The target is a nucleotidyl transferase AbiEii/AbiGii toxin family protein from Chloroflexota.

Target sequence: MNRQRYRDFARSVIETLESLGFVYFIGGSFASMYYGEMRTTQDIDIAVVLPLEEANRFVQAFQAQGYYADLEAVVDALVYRQPFNIIDVESGFKADIFLVDPDEPTELERSAMARRRREMYDPDTGAATYLYAPEDVIIYKLKYYLSGRIDKHLRDIAAMLTVQGDDLDSEYIEQWAARIGATDLWHALVGEYHRRIRAQATPE

Starting minibinder sequence: MNSGETPLERAKRKFRELADDFDKNMDKTVELAFAFLEAESEEEFKAAIAEVFDEDDDEVIFYLYELFYYYFTN

Co-folded model of the target and the binder:
């Protein structure tokens, strides 16, 4: 089982980001597993504010950890506003870096950045990181699912609903679901969640 | 009856039909996502698949299980 190898990779990436001092917050599978149910994954999705003048320092920090990191890819990502990868070639694990433009963030990016949470992701060591809030993880996964096919995003949202339950700010998710065209999908998810909760509470 | 269709071909067709009309099949797809999370065994999830697809051929159900397992875990 590669769960410890993934944890070691994630910790190394997080510690590197902490040492660099960039504004960041982790989403995707890492965050959905923290707020939901554990599953196998090979990546960690990270939003980072990265000024052009810091690109070389960023790359060198990850190269010093033995990771594949390419300065040209990072500069291209800054210029063309596209994601880039940091890769542990031994394990095949990768960090997908998504840039947030500090001068022109989207409204969703601005909201997610303001709502980021400091969470203890490793209770054994007390290590903490910045995550998207659980509502924002759900909103981004709804966006991805609408653009694609049956995949892990739907399972991840279902898991987060099951684990977080009524602690989610459902009005916030409802408003963003409407803006991204996901109202029917969100209502289907919430409806099925409540159906299953009622069935568990009153077994026949 | 589709007498020339293998069980694998039938499973792929049924999976694709569910996926291609997302709006029509939203409730079924959501039901399967929750069933996948709650299943305590392969047999429990296969039972959910059999019900959603109204399918009684065990070989077709096995291939649908493998498709959903792949897509829900990757």
């Amino acid at each position: 089982m590669n769960r410890q190898r993934y944890r070691d990779f994630a910790r190394s990436v997080i510690e590197t980001l902490e040492s660099l001092g960039f504004v960041y917050f982790i989403g995707g599978s890492f965050a959905s597993m923290y707020y939901g149910e554990m599953r196998t994954t090979q990546d960690i999705d990270i939003a980072v504010v990265l000024p052009l003048e810091e690109a070389n320092r960023f790359v060198q920090a990850f190269q010093a950890q033995g990771y594949y990191a390419d300065l040209e890819a990072v500069v291209d990502a800054l210029v063309y506003r596209q994601p880039f990868n940091i890769i542990d070639v031994e394990s095949g694990f990768k960090a997908d870096i998504f840039l947030v433009d500090p001068d022109e963030p989207t409204e969703l990016e601005r909201s997610a950045m303001a709502r980021r949470r400091r969470e203890m992701y490793d209770p054994d060591t007390g290590a903490a990181t910045y995550l998207y809030a659980p509502e924002d993880v759900i909103i981004y996964k709804l966006k991805y699912y609408l653009s694609g096919r049956i995949d892990k995003h739907l399972r991840d949202i279902a898991a987060m609903l099951t684990v977080q339950g009524d602690d989610l700010d459902s009005e916030y998710i409802e408003q963003w679901a409407a803006r991204i065209g996901a109202t029917d999908l969100w209502h289907a998810l919430v409806g099925e969640y409540h159906r299953r909760i009622r069935a568990q509470a009153t077994p026949e | 009856m589709n007498s020339g269709e293998t069980p694998l071909e039938r499973a792929k067709r049924k999976f694709r039909e569910l996926a291609d009309d997302f709006d029509k099949n939203m409730d079924k797809t959501v039901e399967l996502a929750f069933a996948f999370l709650e299943a305590e065994s392969e047999e429990e999830f296969k039972a959910a698949i059999a019900e959603v697809f109204d399918e009684d051929d065990d070989e077709v159900i096995f291939y649908l299980y493998e498709l959903f397992y792949y897509y829900f875990t990757n």

All structures here are computer models, and their effects on binding are predicted rather than measured.

Trial 1. What happens to binding when the starting design, our first reference, acquires Met26Ile/Phe72Lys?

Result: It is predicted to fall sharply. Ile26 keeps methionine's partners. Lys72 trades phenylalanine's contacts with target Ile150 and Arg155 for a salt bridge to Asp151, and the binder's first helix loses Ile150. Lost aromatic packing may be responsible, though neither mutation is tested alone.

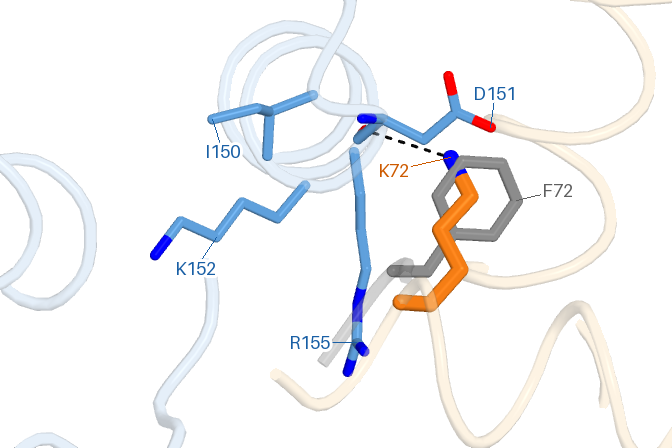
Phe72Lys, with the old side chain gray, the new one orange, and target Ile150, Asp151, Lys152 and Arg155 blue. Each close-up shows one of several predicted models, with close polar atoms joined by dashes; the text follows the consensus of the predictions, so the two can differ.

Trial 2. If the reference acquires Asp27Glu/Phe36Asp, which way does binding move?

Result: Far downward, the model predicts. Binder position 27 hardly engages the target either way. Asp36 adds a salt bridge to target Arg155, but binder Leu37 loses that arginine, and Leu18 and Thr29 lose target Ile150. The charge pair apparently cannot make up for the packing.

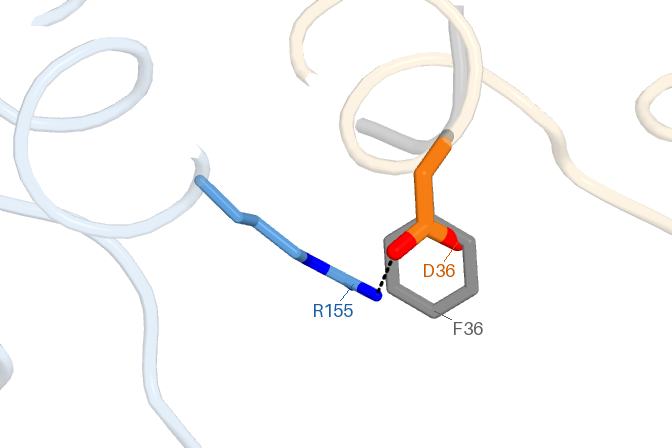
Phe36Asp beside target Arg155.

Trial 3. Does Ala19Ile/Glu31Leu improve, impair or maintain binding?

Result: It impairs predicted binding. Leu31 retains the backbone hydrogen bond to target Arg196, while binder positions 15, 18, 19 and 29 all lose target Ile150. The bulkier Ile19 may shift how the first helix sits.

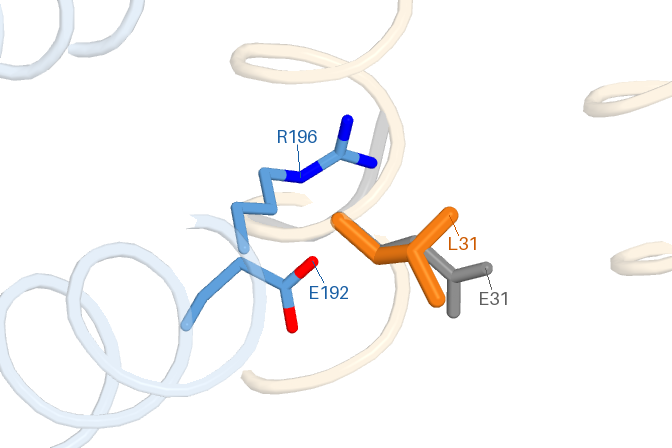
Glu31Leu near target Glu192 and Arg196.

Trial 4. Does Phe15Leu/Leu37Thr disrupt association with the target?

Result: No, modelled association is about the same, and the reference stands. Leu15 still meets target Ile150. In the second helix, Thr37 keeps target Ala159 but loses Arg155 and Ala158. New contacts from binder Ala19 and Phe22 around target Gly148 may compensate.

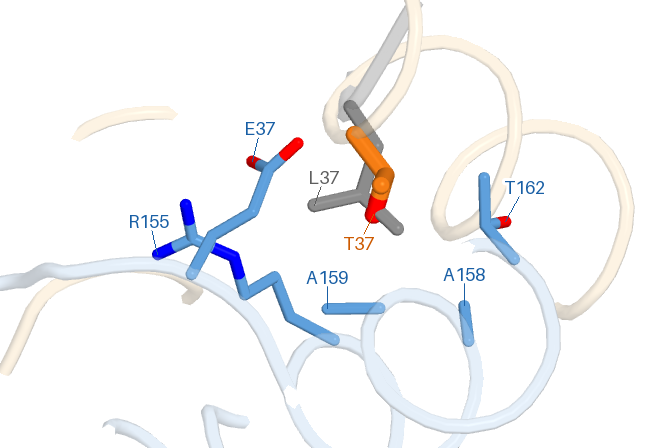
Leu37Thr near target Arg155, Ala158 and Ala159.

Trial 5. Is binding impaired by Val30Gln/Ala33Ser?

Result: Yes, predicted binding is severely impaired. In the reference, Val30 rests against target Ala188, Leu189 and Glu192, and Ala33 against Leu154. The variant cannot be placed reliably, which suggests that polar groups suit at least one of these largely nonpolar sites poorly.

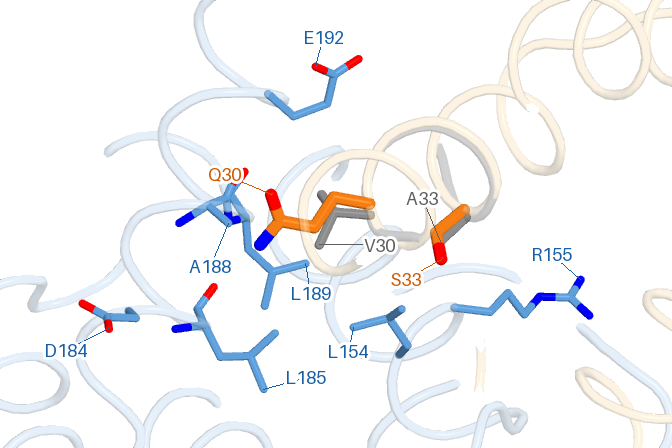
Val30Gln/Ala33Ser overlaid on the earlier design's pose, near target Leu154, Ala188, Leu189 and Glu192.

Trial 6. Should Met1Ser/Leu37Val be considered a gain-of-binding variant?

Result: Yes, it gains predicted binding and becomes the reference. Binder position 1 makes no lasting contact, so Val37 is the likelier cause. It keeps target Ala158 and Ala159 and exchanges Arg155 for Thr162, while binder Phe34 gains target Leu161. A compact nonpolar side chain may seat the helix better, despite hydrogen bonds lost elsewhere.

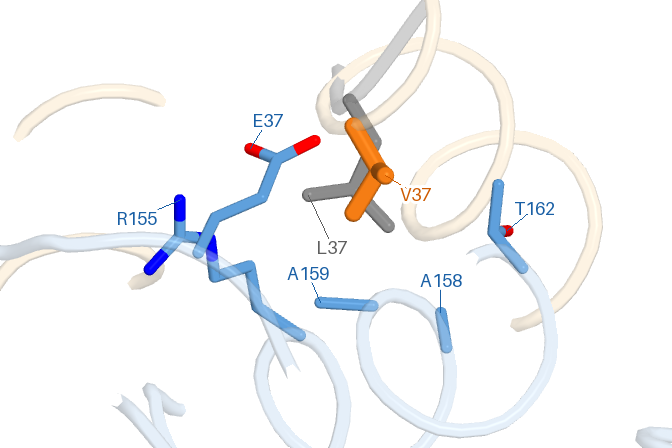
Leu37Val near target Arg155, Ala158, Ala159 and Thr162.

Trial 7. What happens to binding in the Met26Trp/Asp27Glu variant?

Result: It is expected to go down. Met26 lies across target Asp184, Leu185 and Ala188, whereas Trp26 reaches only Asp184, and Glu27 finds no stable partner. A rigid ring probably follows this surface less well than flexible methionine.

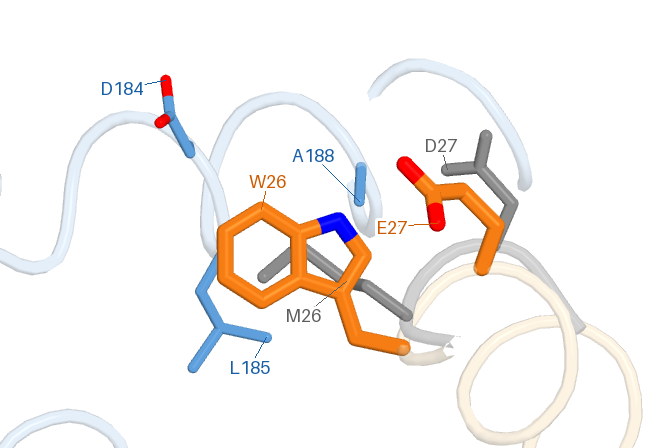
Met26Trp/Asp27Glu near target Asp184, Leu185 and Ala188.

Trial 8. If the reference acquires Leu18Ala/Phe22Tyr, which way does binding move?

Result: Downward, by prediction. Shortening Leu18 removes its contact with target Ile150, which binder Phe15, Phe68 and Tyr71 also lose. Position 22 moves from target Tyr145 and Gly148 to Arg149 and Leu185. Either the lost bulk or the added hydroxyl could be responsible.

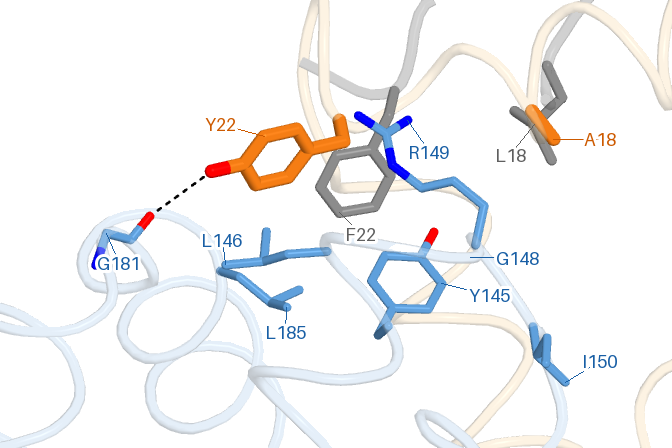
Leu18Ala/Phe22Tyr near target Tyr145, Arg149, Ile150 and Leu185.

Trial 9. Does Val37Thr/Glu38Ala improve, impair or maintain binding?

Result: It is predicted to impair binding. Threonine resembles valine in shape but is polar, and keeps only target Ala159. Ala38 gives up the salt bridge to target Arg196 and scarcely reaches it. Both losses may contribute.

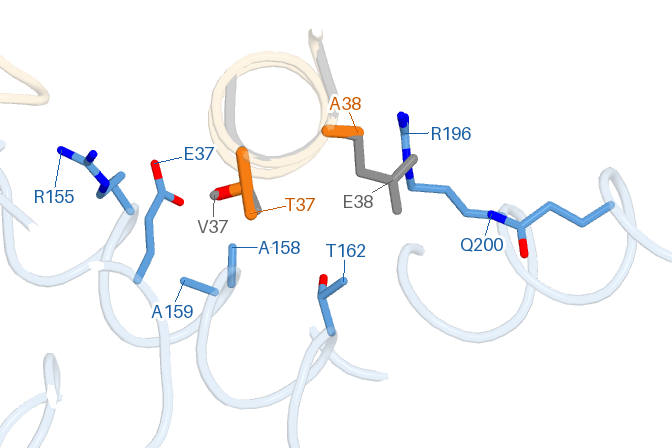
Val37Thr/Glu38Ala near target Ala158, Ala159, Thr162 and Arg196.

Trial 10. Does Phe36Glu disrupt association with the target?

Result: Yes, modelled association weakens. A salt bridge replaces the ring's packing against target Arg155, and binder Phe68 loses target Ile150. Arginine offers a flat surface as well as a charge, and both acidic replacements suggest that position 36 does better using the surface.

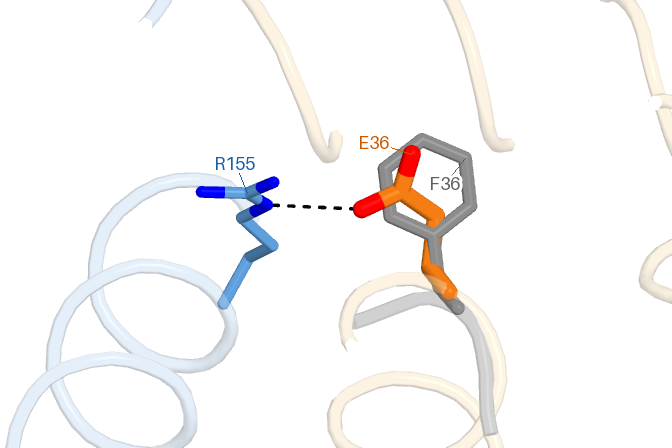
Phe36Glu beside target Arg155.

Trial 11. Is binding impaired by Phe34Tyr/Phe72Trp?

Result: Yes, predicted binding drops greatly, and no dependable complex emerges. Binder Phe34 had nestled among target Ala158, Leu161, Leu189, Glu192, Tyr193 and Arg196, and Phe72 against Ile150 and Arg155. A buried hydroxyl at 34 or a larger ring at 72 may not fit.

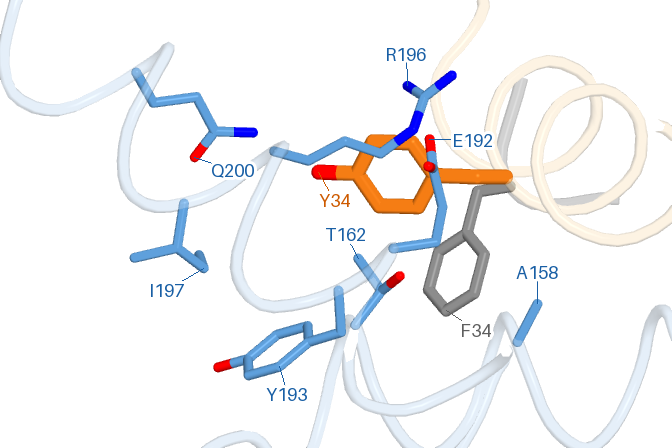
Phe34Tyr overlaid on the earlier design's pose, near target Ala158, Glu192, Tyr193 and Arg196.

Trial 12. Should Glu31Leu/Ala35Val be considered a gain-of-binding variant?

Result: No, the predicted effect is about neutral, and neither mutation is kept. Position 31 still leans on target Glu192, and 35 still only grazes Arg196. Both seem to lie on a tolerant rim, which points toward Ala19Ile as the problem in trial 3.

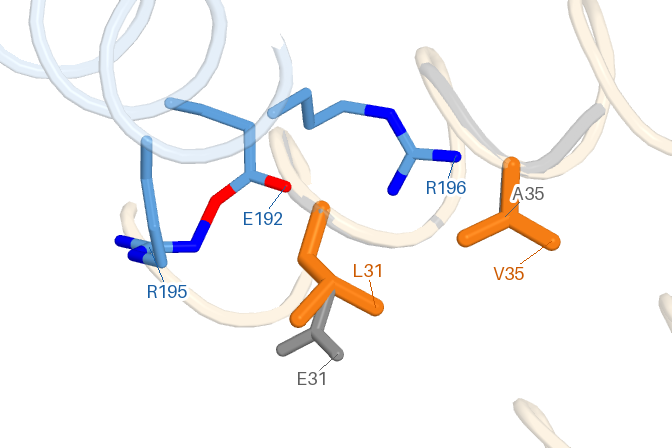
Glu31Leu/Ala35Val near target Glu192, Arg195 and Arg196.

Trial 13. What happens to binding in the Tyr71Asn/Thr73Asn variant?

Result: It is predicted to rise, making this the reference. In the fourth helix, Asn71 moves from target Ile150 to Asp151 and preserves the backbone hydrogen bond with Lys152. Asn73 hydrogen-bonds to target Arg155, where threonine had no regular partner. These polar contacts seem to outweigh the loss of target Ile150 by binder Phe15, Phe68 and Phe72.

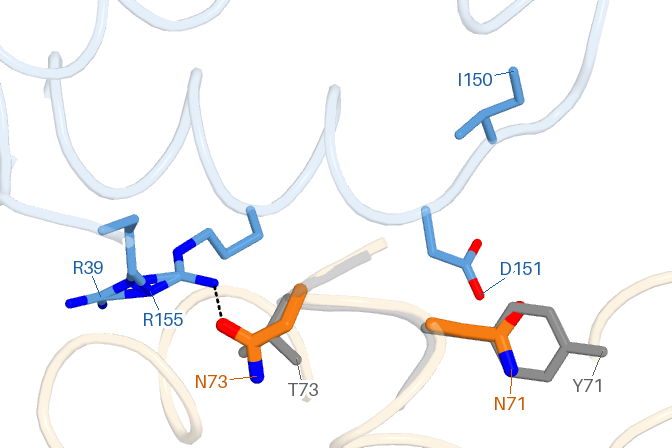
Tyr71Asn/Thr73Asn near target Arg39, Ile150, Asp151 and Arg155.

Trial 14. If the reference acquires Phe22Leu, which way does binding move?

Result: Upward, the model predicts, and the mutation joins the reference. Leu22 keeps target Tyr145 and Arg149 and loses Leu185. The contacts alone do not explain the gain.

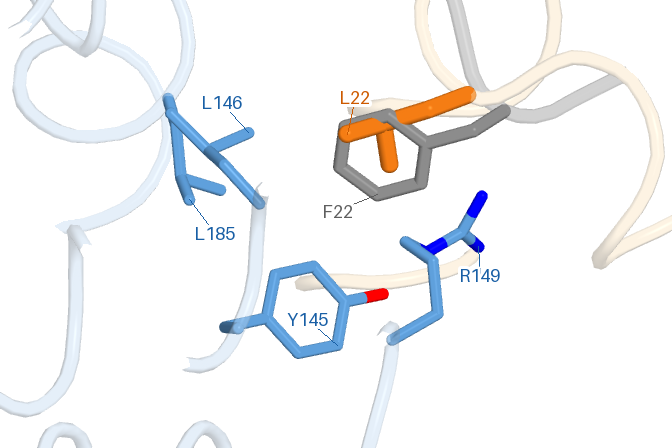
Phe22Leu near target Tyr145, Leu146, Arg149 and Leu185.

Trial 15. Does Val30Glu/Asn74Thr improve, impair or maintain binding?

Result: It greatly impairs predicted binding, leaving the binder's placement uncertain. Asn74 had only brushed target Lys152, so Val30Glu is the stronger suspect. It would put a negative charge against target Leu189 and beside acidic Glu192.

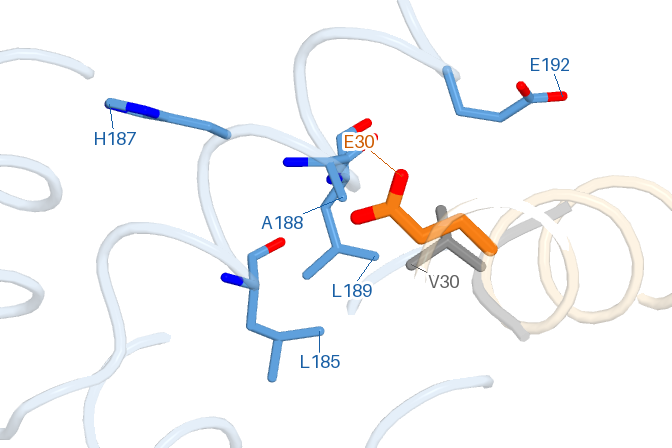
Val30Glu overlaid on the earlier design's pose, near target Ala188, Leu189 and Glu192.

Trial 16. Does Glu31Phe/Phe72Gln disrupt association with the target?

Result: Yes, modelled association is strongly disrupted. Phe31 exchanges contact with target Glu192 for a backbone hydrogen bond to Arg196. Gln72 touches target Lys152 and hydrogen-bonds to Arg155, but the ring's packing on Asp151 and Arg155 disappears, as do the hydrogen bonds from binder Asn71 and Asn73. Phe72 may hold its neighbours in position.

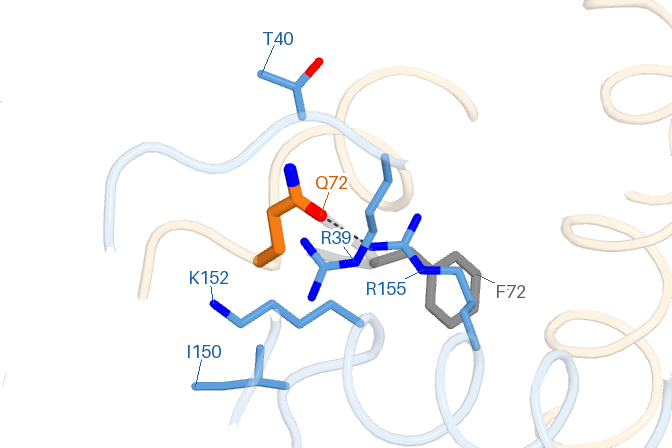
Phe72Gln, with the old binder overlaid on the new pose, near target Ile150, Lys152 and Arg155.

Trial 17. Is binding impaired by Phe34His?

Result: Yes, predicted binding falls steeply, with no trustworthy bound arrangement. This lone mutation isolates position 34. Smaller and more polar than phenylalanine, histidine probably fails to fill the pocket lined by target Leu161, Leu189 and Tyr193.

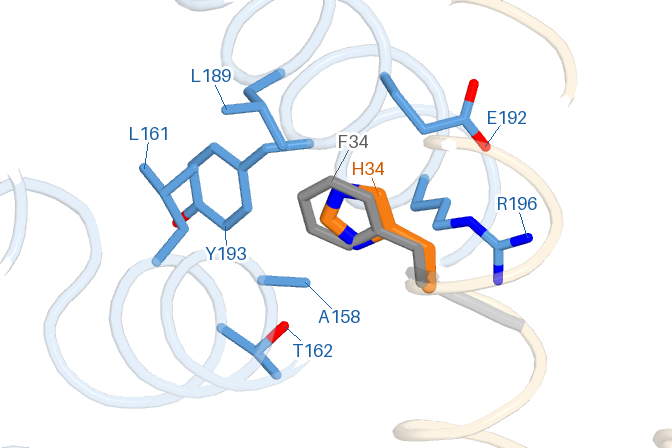
Phe34His overlaid on the earlier design's pose, near target Ala158, Leu161, Leu189 and Tyr193.

The best design comes from trial 14, carries Met1Ser/Phe22Leu/Leu37Val/Tyr71Asn/Thr73Asn, and is predicted to bind far better than the start.

Final sequence: SNSGETPLERAKRKFRELADDLDKNMDKTVELAFAFVEAESEEEFKAAIAEVFDEDDDEVIFYLYELFYYNFNN

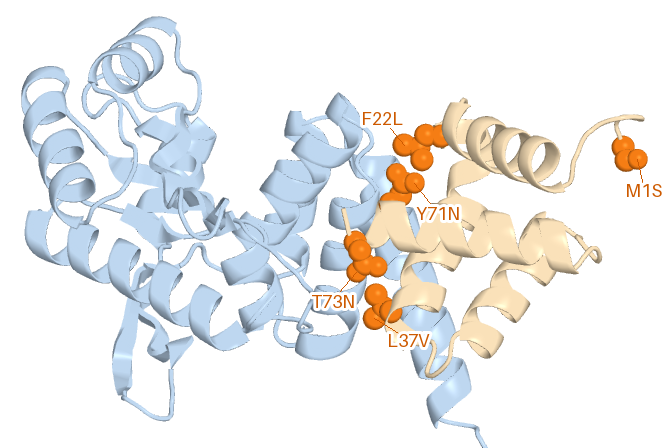
The final complex, with the target pale blue, the binder pale orange, and side chains that differ from the start as orange spheres.

The predictions favor a binder whose second helix presents a mostly nonpolar face. Phe34 fills the central pocket, with compact Val30, Ala33 and Val37 around it and Met26 and Leu22 further along. Phe36 lies against target Arg155, and Glu38 pairs with target Arg196. In the fourth helix, they favor Phe72 between Asn71 and Asn73, together engaging target Asp151, Lys152 and Arg155. Contact with target Ile150 appears dispensable.

They disfavor histidine at binder position 34 and acids at 36, even when a salt bridge forms. Paired mutations give less certain warnings against polar or charged residues at 30, tyrosine at 34, extra bulk at 19 or 26, and replacing Phe72.